# A nanobody at the tryptophan site of a bacterial CoA-binding protein

A tryptophan on one strand of the CoA-binding protein from a Gemmatimonadota bacterium marked the site studied here. Around it lay small, mostly nonpolar strand residues, flanked by the N-terminal strand and by the C-terminal helix and tail. Designs were compared by computation alone, so every structure and outcome below is a prediction with no laboratory measurement behind it.

Target sequence: MGEVHHIAVVGLSRNLEKPARRVPSYLAAKGYDVIPVNPNAERLLGRVSSPNLESVKGTIDLVLIFRPDADAGSLIEQAVHHPEKPAIWLQTGIRSVPEVDAARAEGRTVVQDLCIFRVHRALMD

Starting nanobody: QVQLQESGGGLVQAGGSLRLSCAASGSISSTSFLGWYRQAPGKQREFVAISVFGIAFHAGSVKGRFTISRDNAKNTVYLQMNSLEPEDTAVYYCNVFLGTPAYWGQGTQVTVSA

Structure prediction before any mutation:
Amino acid sequence: MGEVHHIAVVGLSRNLEKPARRVPSYLAAKGYDVIPVNPNAERLLGRVSSPNLESVKGTIDLVLIFRPDADAGSLIEQAVHHPEKPAIWLQTGIRSVPEVDAARAEGRTVVQDLCIFRVHRALMD
Amino acid sequence: QVQLQESGGGLVQAGGSLRLSCAASGSISSTSFLGWYRQAPGKQREFVAISVFGIAFHAGSVKGRFTISRDNAKNTVYLQMNSLEPEDTAVYYCNVFLGTPAYWGQGTQVTVSA
């Protein structure tokens, strides 16, 4: 597994009060390349937002998912088949057990139901 | 409870390489968090490289030069350090986060001469 630097954030929110905005904002402040993916916003965090994961150009080390369980399975499958072969991280409260198991069987690293902000703050700050 | 012992430190010239080892007293195959930290004289301990469920994070100052890995059969965690600089001089510690409290090794000295 390579070093994490380029993070595609699926479901990055416009709402400043939501974890789906606050967590990516924290990561951007720490120097990670936060790539917004949200079809319902043109710009997020001073960047042009991609409408979907497939349209993200360049290196992706990690796909960080803030979409509900119902959407997570499809997003995991998209990340597994993405040419950049990123690792996959499902935020707090997001689980998709069949698709996570399938992704791991294909050799992908997948984390689910864990807050990357809390991990980063506890271990790296 | 897992006990940790770091080794592999020493004196090396700038541009050189070292591999640090961290031997664990028990199995680490179920360990989700592995970390290397360092403390230079007069400075606070800082993270170097962390593996979280196999996803690696590196401090900006060591990015591209240092690599964390593990060998479960040997119950050992490694830090491969390449292109060493004098600013890398520190005592290096490994840690295995099996919940709270965190477990620390005794450290190994790395000294990089100009």
């Amino acid at each position: 597994m390579g070093e994490v630097h380029h993070i595609a954030v699926v479901g990055l929110s416009r709402n400043l009060e939501k974890p789906a905005r606050r967590v990516p904002s924290y990561l951007a402040a720490k120097g990670y390349d936060v790539i917004p993916v949200n079809p319902n916003a043109e710009r997020l965090l001073g960047r042009v937002s991609s409408p979907n994961l497939e349209s993200v150009k360049g290196t992706i080390d990690l796909v960080l998912i803030f979409r509900p369980d119902a959407d997570a399975g499809s997003l995991i499958e998209q990340a597994v088949h993405h040419p950049e072969k990123p690792a996959i991280w499902l935020q707090t409260g997001i689980r998709s057990v069949p698709e996570v198991d399938a992704a791991r069987a294909e050799g992908r690293t997948v984390v689910q139901d864990l807050c990357i902000f809390r991990v980063h703050r506890a271990l790296m700050d | 409870q897992v006990q940790l012992q770091e080794s592999g430190g020493g004196l090396v010239q700038a541009g050189g390489s070292l591999r640090l080892s961290c031997a664990a007293s028990g199995s680490i195959s179920s360990t989700s968090f592995l970390g290397w930290y360092r403390q230079a004289p007069g400075k606070q301990r800082e993270f170097v490289a962390i593996s979280v469920f196999g996803i690696a994070f590196h401090a900006g100052s060591v990015k591209g030069r240092f690599t964390i890995s593990r060998d479960n059969a040997k119950n050992t965690v490694y830090l491969q350090m390449n292109s060493l600089e004098p600013e890398d001089t520190a005592v290096y510690y490994c840690n295995v986060f099996l919940g709270t409290p965190a477990y620390w090794g005794q450290g190994t000295q790395v000294t990089v001469s100009a």

Residues were numbered sequentially along each chain, without an antibody scheme. In the starting model, the nanobody's CDR2 surrounded target W89 with V52, I55 and F57, while A56 formed a backbone hydrogen bond with target V4. Binder F33, Y37, F47, I50 and F97 met the target's tail at L123 and M124. Each mutant was built on, and compared with, the best design so far, called the template.

## 1. I55L and A56T

Together, I55L and A56T greatly reduced predicted binding. In the template, I55 rested against target A87, W89 and T109, and the backbone of A56 paired with target V4. Leucine moved a branch point and threonine added one, which may have disturbed the local fit, but the mutant gave no reliable structure to confirm this. The starting design remained the template.

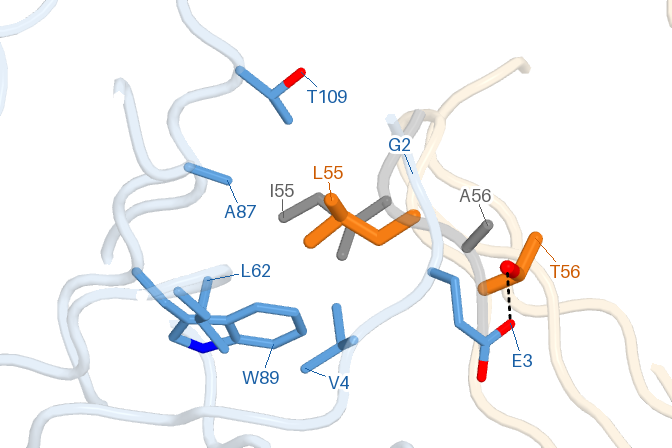
I55L and A56T near target V4, A87, W89 and T109, with old side chains in gray, new ones in orange and target residues in blue. Here and below, any dashes link polar atoms that lie close in one sampled model; some don't hold up in repeat predictions, and the text doesn't count them.

## 2. F33H, F53A and F57L

Predicted binding fell sharply with F33H, F53A and F57L. Binder F33 had touched target L123, F53 had covered V111 and L114, and F57 had reached among V4, Y32, W89, I116 and M124. All three changes removed nonpolar surface, a plausible reason why the complex could no longer be modelled with confidence. None was kept.

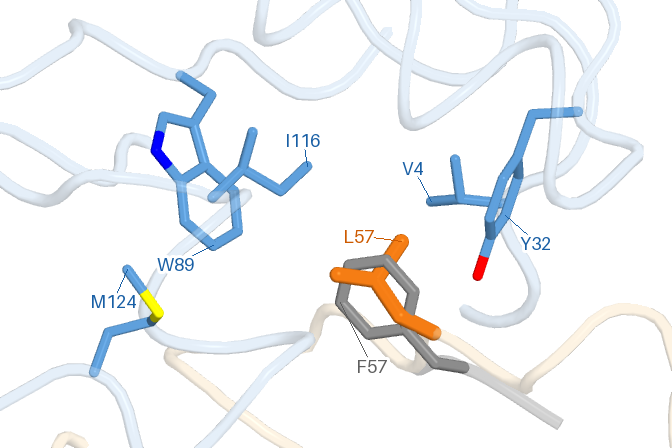
F57L among target V4, Y32, W89, I116 and M124.

## 3. F33R, F53I and F57Y

The combination of F33R, F53I and F57Y was expected to reduce affinity severely and was discarded. Arginine put a charge where F33 had met target L123, isoleucine removed the ring over V111 and L114, and tyrosine brought a hydroxyl into the largely nonpolar pocket beside W89. Burying an unpaired polar group is costly, although the uncertain structure left the cause open.

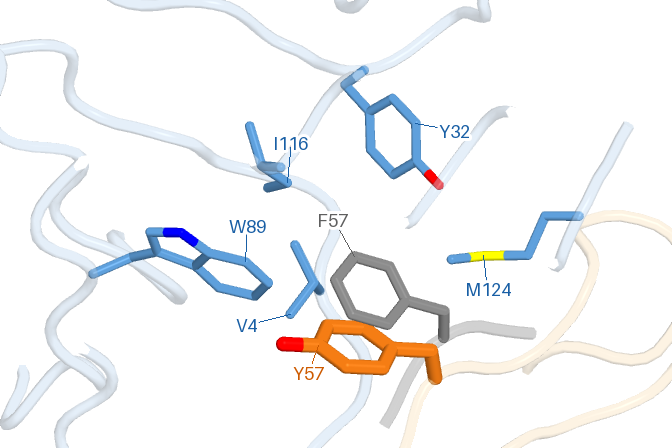
F57Y laid onto the template's pose, with target V4, Y32, W89 and I116.

## 4. I50V, V52L and F57Y

With I50V, V52L and F57Y, predicted binding was again much reduced. Valine shortened the side chain that had touched target M124, while leucine lengthened the one between W89 and V119. This mutant shared both F57Y and an ill-defined placement with the previous one, casting suspicion on the hydroxyl without isolating it. The template stood.

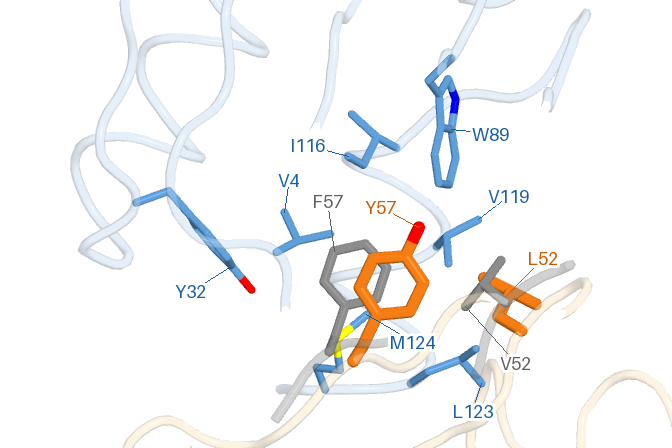
F57Y and V52L superimposed on the template's pose, near target Y32, W89 and V119.

## 5. I55V, F57M and F97L

The changes I55V, F57M and F97L strongly reduced predicted binding and were dropped. Binder I55 and F57 had both leaned on target W89, and F97 on L123. The replacements were hydrophobic but smaller, and no dependable binding mode emerged, suggesting that nonpolar character alone was insufficient without matching size and shape.

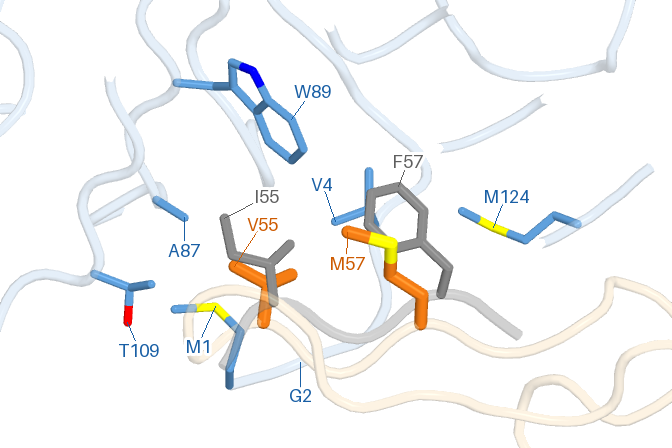
F57M and I55V laid onto the template's pose, beside target V4, A87 and W89.

## 6. G54E, H58Y and F97D

A large loss of affinity was predicted for G54E, H58Y and F97D. Binder G54 had grazed target M1 and T109, H58 had lain against E3, and F97 against L123. The mutant could not be placed reliably, and its two new carboxylates, one replacing a hydrophobic contact, were possible causes. It was not carried forward.

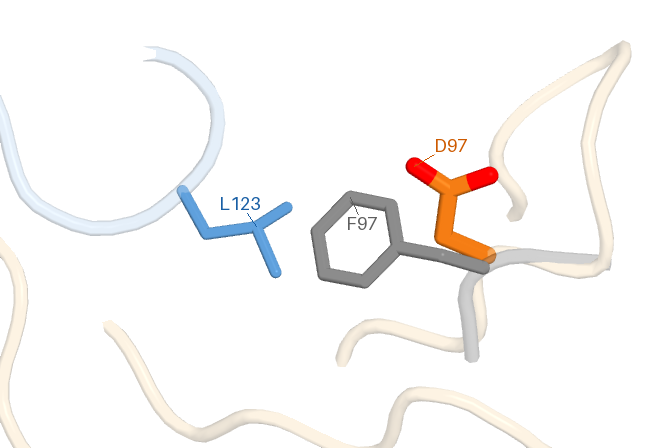
F97D overlaid on the template's pose, next to target L123.

## 7. G54E and A56T

Pairing G54E with A56T also reduced predicted binding greatly, leaving the template in place. Both positions ran alongside the target's N-terminus, with G54 near M1 and A56 bonded to the backbone of V4. Added bulk and lost glycine flexibility may have hindered that alignment, but no trustworthy contacts were available for the mutant.

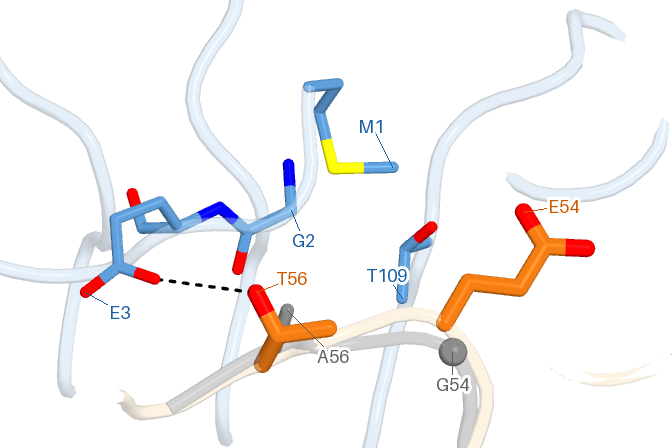
A56T and G54E alongside target M1, G2, E3 and T109.

## 8. I50D, F53I and I55Y

The mutant carrying I50D, F53I and I55Y had far weaker predicted binding and was set aside. Aspartate replaced a nonpolar partner of target M124, isoleucine offered less surface to V111 and L114, and tyrosine needed more room beside A87, W89 and T109. Either charge burial or crowding could explain the lack of a settled complex.

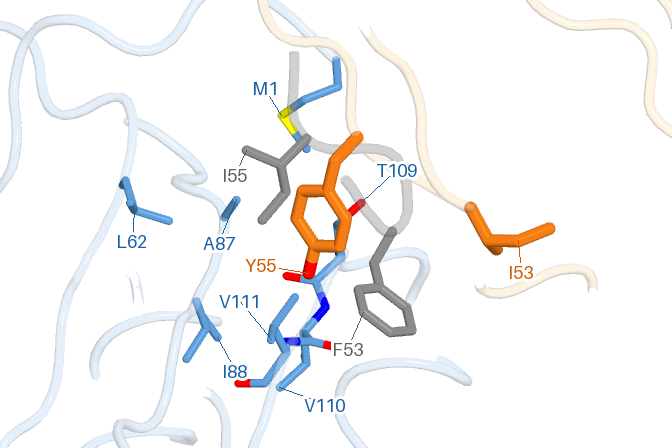
I55Y and F53I laid onto the template's pose, near target L62, A87, T109 and V111.

## 9. F33I, F53N and G99D

Introducing F33I, F53N and G99D was expected to reduce affinity substantially. The first two changes removed rings from target L123 and from V111 and L114, respectively, whereas G99 had made no consistent contact. A polar asparagine may have suited its hydrophobic neighbours poorly, though the model was too uncertain to separate the effects. The template was retained.

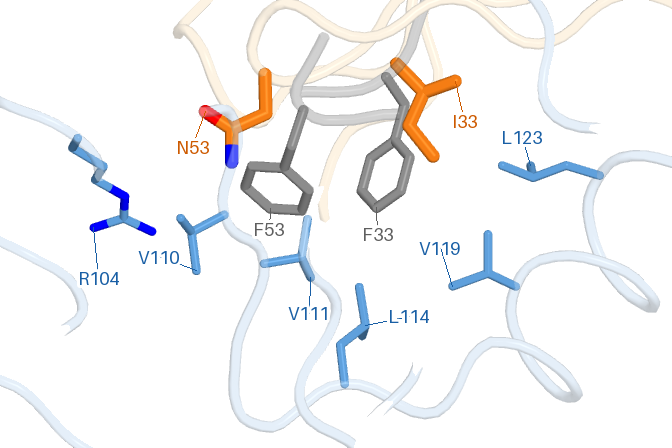
F53N and F33I superimposed on the template's pose, with target V111, L114, V119 and L123.

## 10. I50E, I55M and F97L

Predicted binding dropped steeply after I50E, I55M and F97L, and none was adopted. As in mutant 8, an acid replaced the isoleucine against target M124, and no clear arrangement resulted. Position 50 may therefore disfavor negative charge, but the flexible methionine near target W89 and the smaller leucine near L123 could also have contributed.

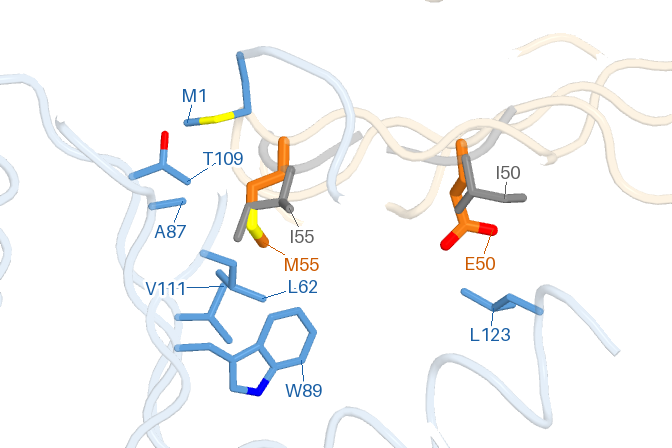
I55M and I50E overlaid on the template's pose, with target A87, W89, T109 and L123.

## 11. F33I, I55S and A56G

The set F33I, I55S and A56G greatly reduced predicted binding and was rejected. Besides losing the ring against target L123, the mutant gave up most of the nonpolar bulk facing A87, W89 and T109. Glycine could still bond to the backbone of target V4, but would make the segment more flexible. These remained inferences, because the mutant's orientation was unresolved.

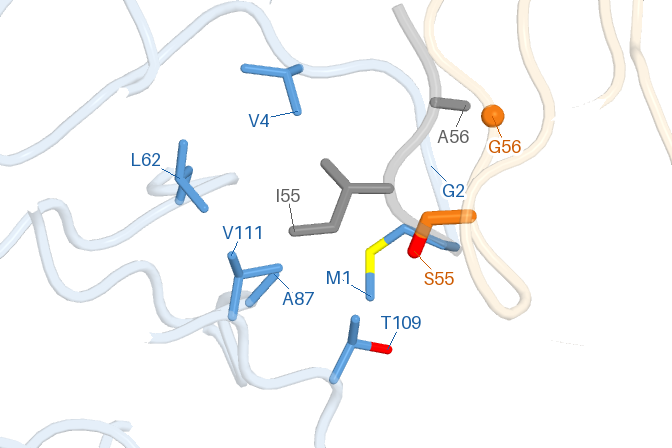
I55S and A56G laid onto the template's pose, near target G2, V4, A87 and T109.

## 12. G54E and F97R

With G54E and F97R, predicted binding was essentially unchanged. E54 only brushed target M1, G2 and T109, while R97 preserved the contact with L123, probably through its long aliphatic stem. Binder Y37 and I50 gained packing against target L123, and S51 against M1, but the backbone of G64 lost its hydrogen bond to E3. Gains and losses apparently balanced, and the starting design stayed as the template.

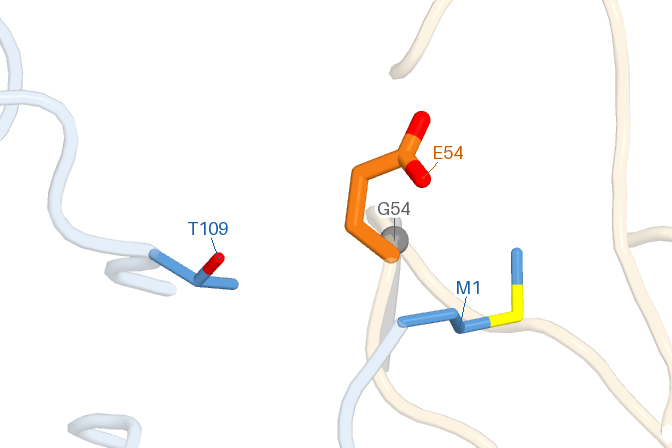
G54E beside target M1 and T109.

## 13. G54E, H58Y and F97R

Predicted binding was improved by G54E, H58Y and F97R, and this mutant became the template. E54 now lay against target M1 and paired its backbone with G2. Y58 kept the histidine's contact with target E3, whereas R97 only skimmed L123. Binder I50, S51 and I55 gained contacts with target L123, M1 and V4, respectively, although G64 lost its bond to E3.

Only H58Y distinguished this design from mutant 12, so tyrosine supplied the gain in this background, perhaps by seating CDR2 more firmly along the target's N-terminal strand. Likewise, mutant 6 differed only in having aspartate at position 97. Arginine was far better tolerated there, possibly because of its length or the nearby negative charge of the target's C-terminus.

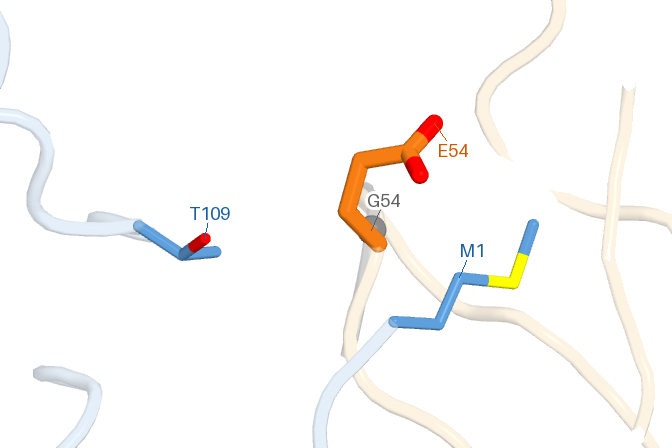
G54E with target residues M1 and T109.

## 14. S51V and E54I

On the new template, S51V and E54I were expected to reduce affinity sharply. Both original residues had touched target M1, and E54 had also bonded to the backbone of G2. Two β-branched, nonpolar replacements may have strained the CDR2 turn, though no confident structure showed how. Neither change was kept.

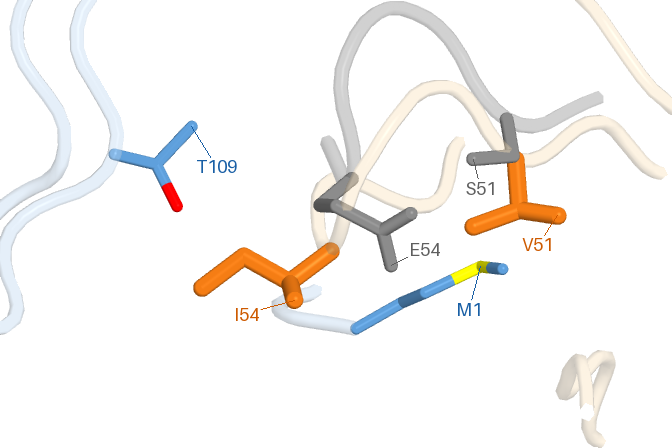
E54I and S51V superimposed on the template's pose, beside target M1 and T109.

## 15. F33I, I55L and A56T

The changes F33I, I55L and A56T improved predicted binding, and all entered the template. Where F33 had touched target L114 and V119, I33 touched V119. L55 retained the contacts with target V4, A87, W89 and T109, and T56 the backbone pairing with G2 and V4.

The larger difference was a shift in the nanobody's position. Binder Y37 moved its hydrogen bond from the backbone of target L123 to that of V119 and came against A122. F47 left target M124 for H120, and I50 lost contact with L123. The framework thus engaged the helix, which may be a steadier surface than the tail. I55L and A56T had fared badly in mutant 1, so their effect depended on context, supplied by F33I, the changes from mutant 13, or both.

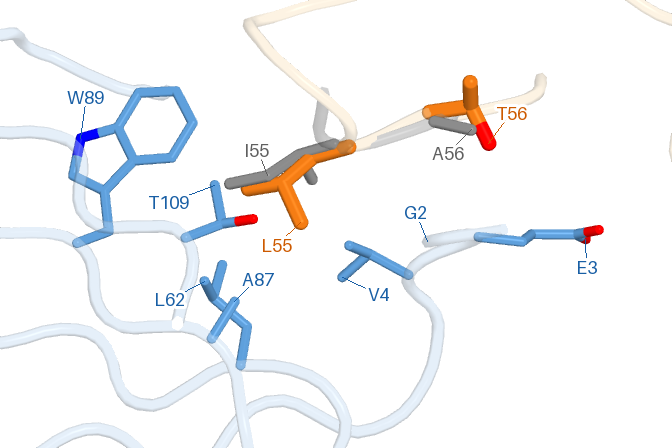
I55L and A56T with target G2, V4, A87, W89 and T109.

## 16. F53Q, L55F and R97W

Combining F53Q, L55F and R97W caused a large reduction in predicted binding. Glutamine replaced a ring lying on target T109 and V111, phenylalanine enlarged the residue fitted among V4, A87, W89 and T109, and tryptophan replaced an arginine that now bonded to the backbone of L123. With no reliable complex, none could be singled out, and the template stood.

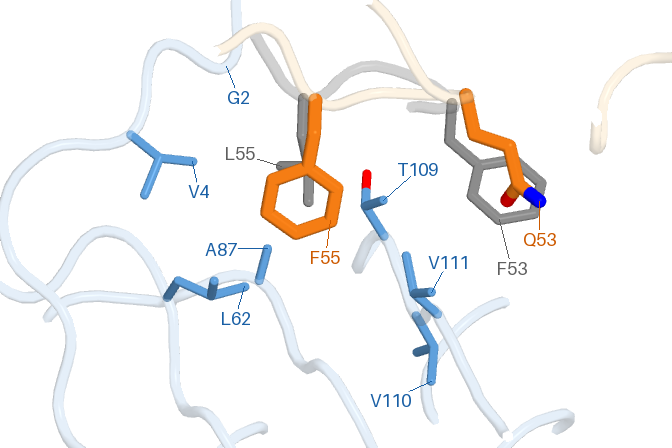
L55F and F53Q laid onto the template's pose, near target V4, A87, T109 and V111.

## 17. V52T and F53M

Predicted binding was much reduced by V52T and F53M, which were not retained. T52 still met target W89, while M53 kept V111 but lost T109. Elsewhere, the hydrogen bonds from binder Y37 to target V119 and from E54 to T109 disappeared, as did the contact of F57 with target H120. A hydroxyl against the tryptophan, or a more flexible residue at position 53, may have loosened the wider interface.

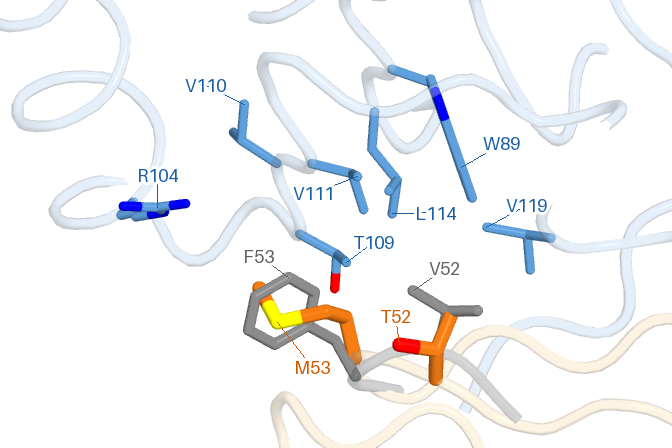
F53M and V52T near target W89, T109, V111 and V119.

## 18. F53I and P101S

The pair F53I and P101S was expected to enhance affinity and gave the next template. I53 stayed on target T109 but gave up V111, and S101, like the proline, made only glancing contact with M124. Binder F47 gained contacts with target K30 and Y32. The local contacts did not explain the improvement, which may have come from a small adjustment that brought the framework closer. F53I had also appeared in mutants 3 and 8, with different accompanying changes and an earlier template.

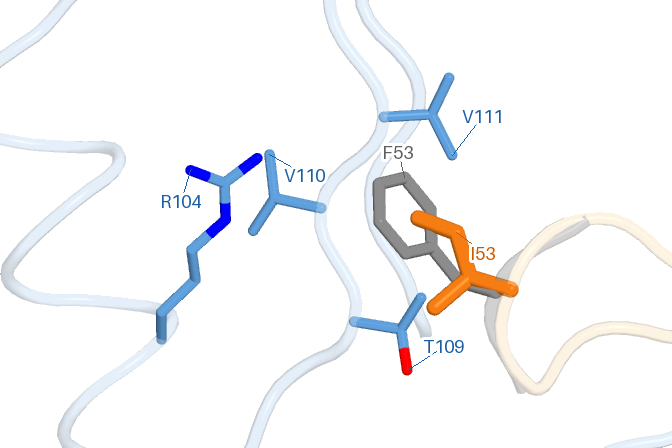
F53I beside target R104, T109, V110 and V111.

## 19. L55F and R97Y

With L55F and R97Y, predicted binding was severely reduced, and the template was kept. L55 had fitted against target V4, A87, W89 and T109, while R97 had bonded to the backbone of L123 and lain along M124. As in mutant 16, aromatic residues at both positions left the complex poorly defined. Crowding at 55 and loss of the arginine's hydrogen bond were both plausible causes.

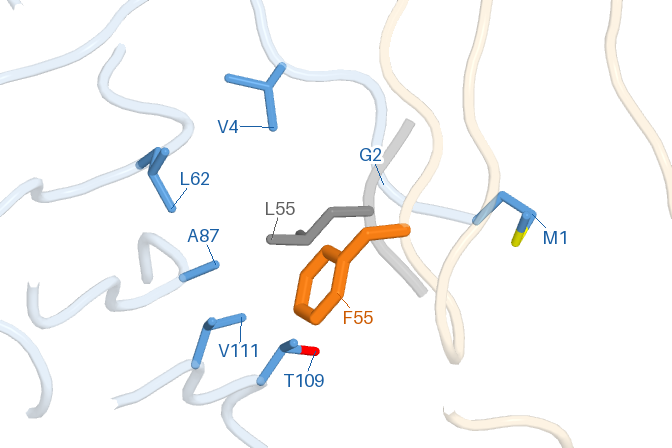
L55F overlaid on the template's pose, among target V4, L62, A87 and T109.

## The final design and the target's preferences

Mutant 18 was the best design overall, with a confidently modelled interface and predicted binding far stronger than at the start. It carried F33I, F53I, G54E, I55L, A56T, H58Y, F97R and P101S.

Final nanobody: QVQLQESGGGLVQAGGSLRLSCAASGSISSTSILGWYRQAPGKQREFVAISVIELTFYAGSVKGRFTISRDNAKNTVYLQMNSLEPEDTAVYYCNVRLGTSAYWGQGTQVTVSA

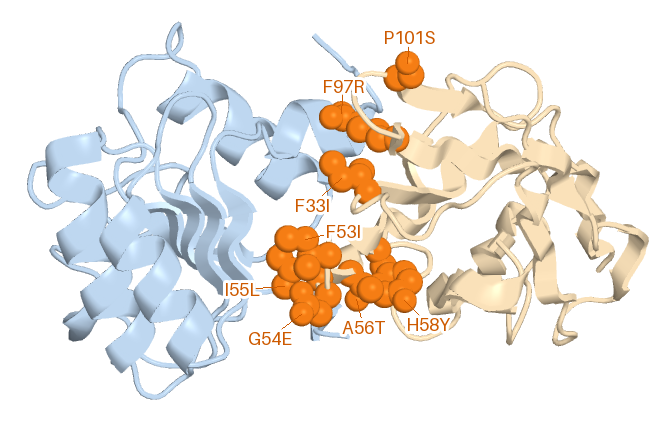
The final complex, with the target in pale blue, the nanobody in pale orange and side chains that differ from the start as orange spheres.

The predictions favored a closely fitted hydrophobic CDR2 around target W89. At its centre was binder F57, which also reached target V4, Y32, L62, I116 and H120, supported by valine at 52 and leucine or isoleucine at 55. Phenylalanine or isoleucine served at the neighbouring position 53. The same loop paired with the target's N-terminal strand through the backbones of E54 and T56, with E54 also bonding to target T109 and tyrosine at 58 lying against E3.

On the helical side, the models favored nonpolar residues at binder positions 33 and 50 against target V119, the hydroxyl of Y37 bonded to that residue's backbone, and the ring of F47 against K30, Y32 and H120. Arginine at 97 suited the target's tail.

The clearest thing to avoid was aspartate at binder position 97. The predictions also disfavored mutants that replaced F57, put an acid at 50, or placed aromatic or small polar residues at 55. Those changes always came with others, so they are warnings rather than rules, particularly as I55L and A56T appeared in both a large predicted loss and a predicted gain.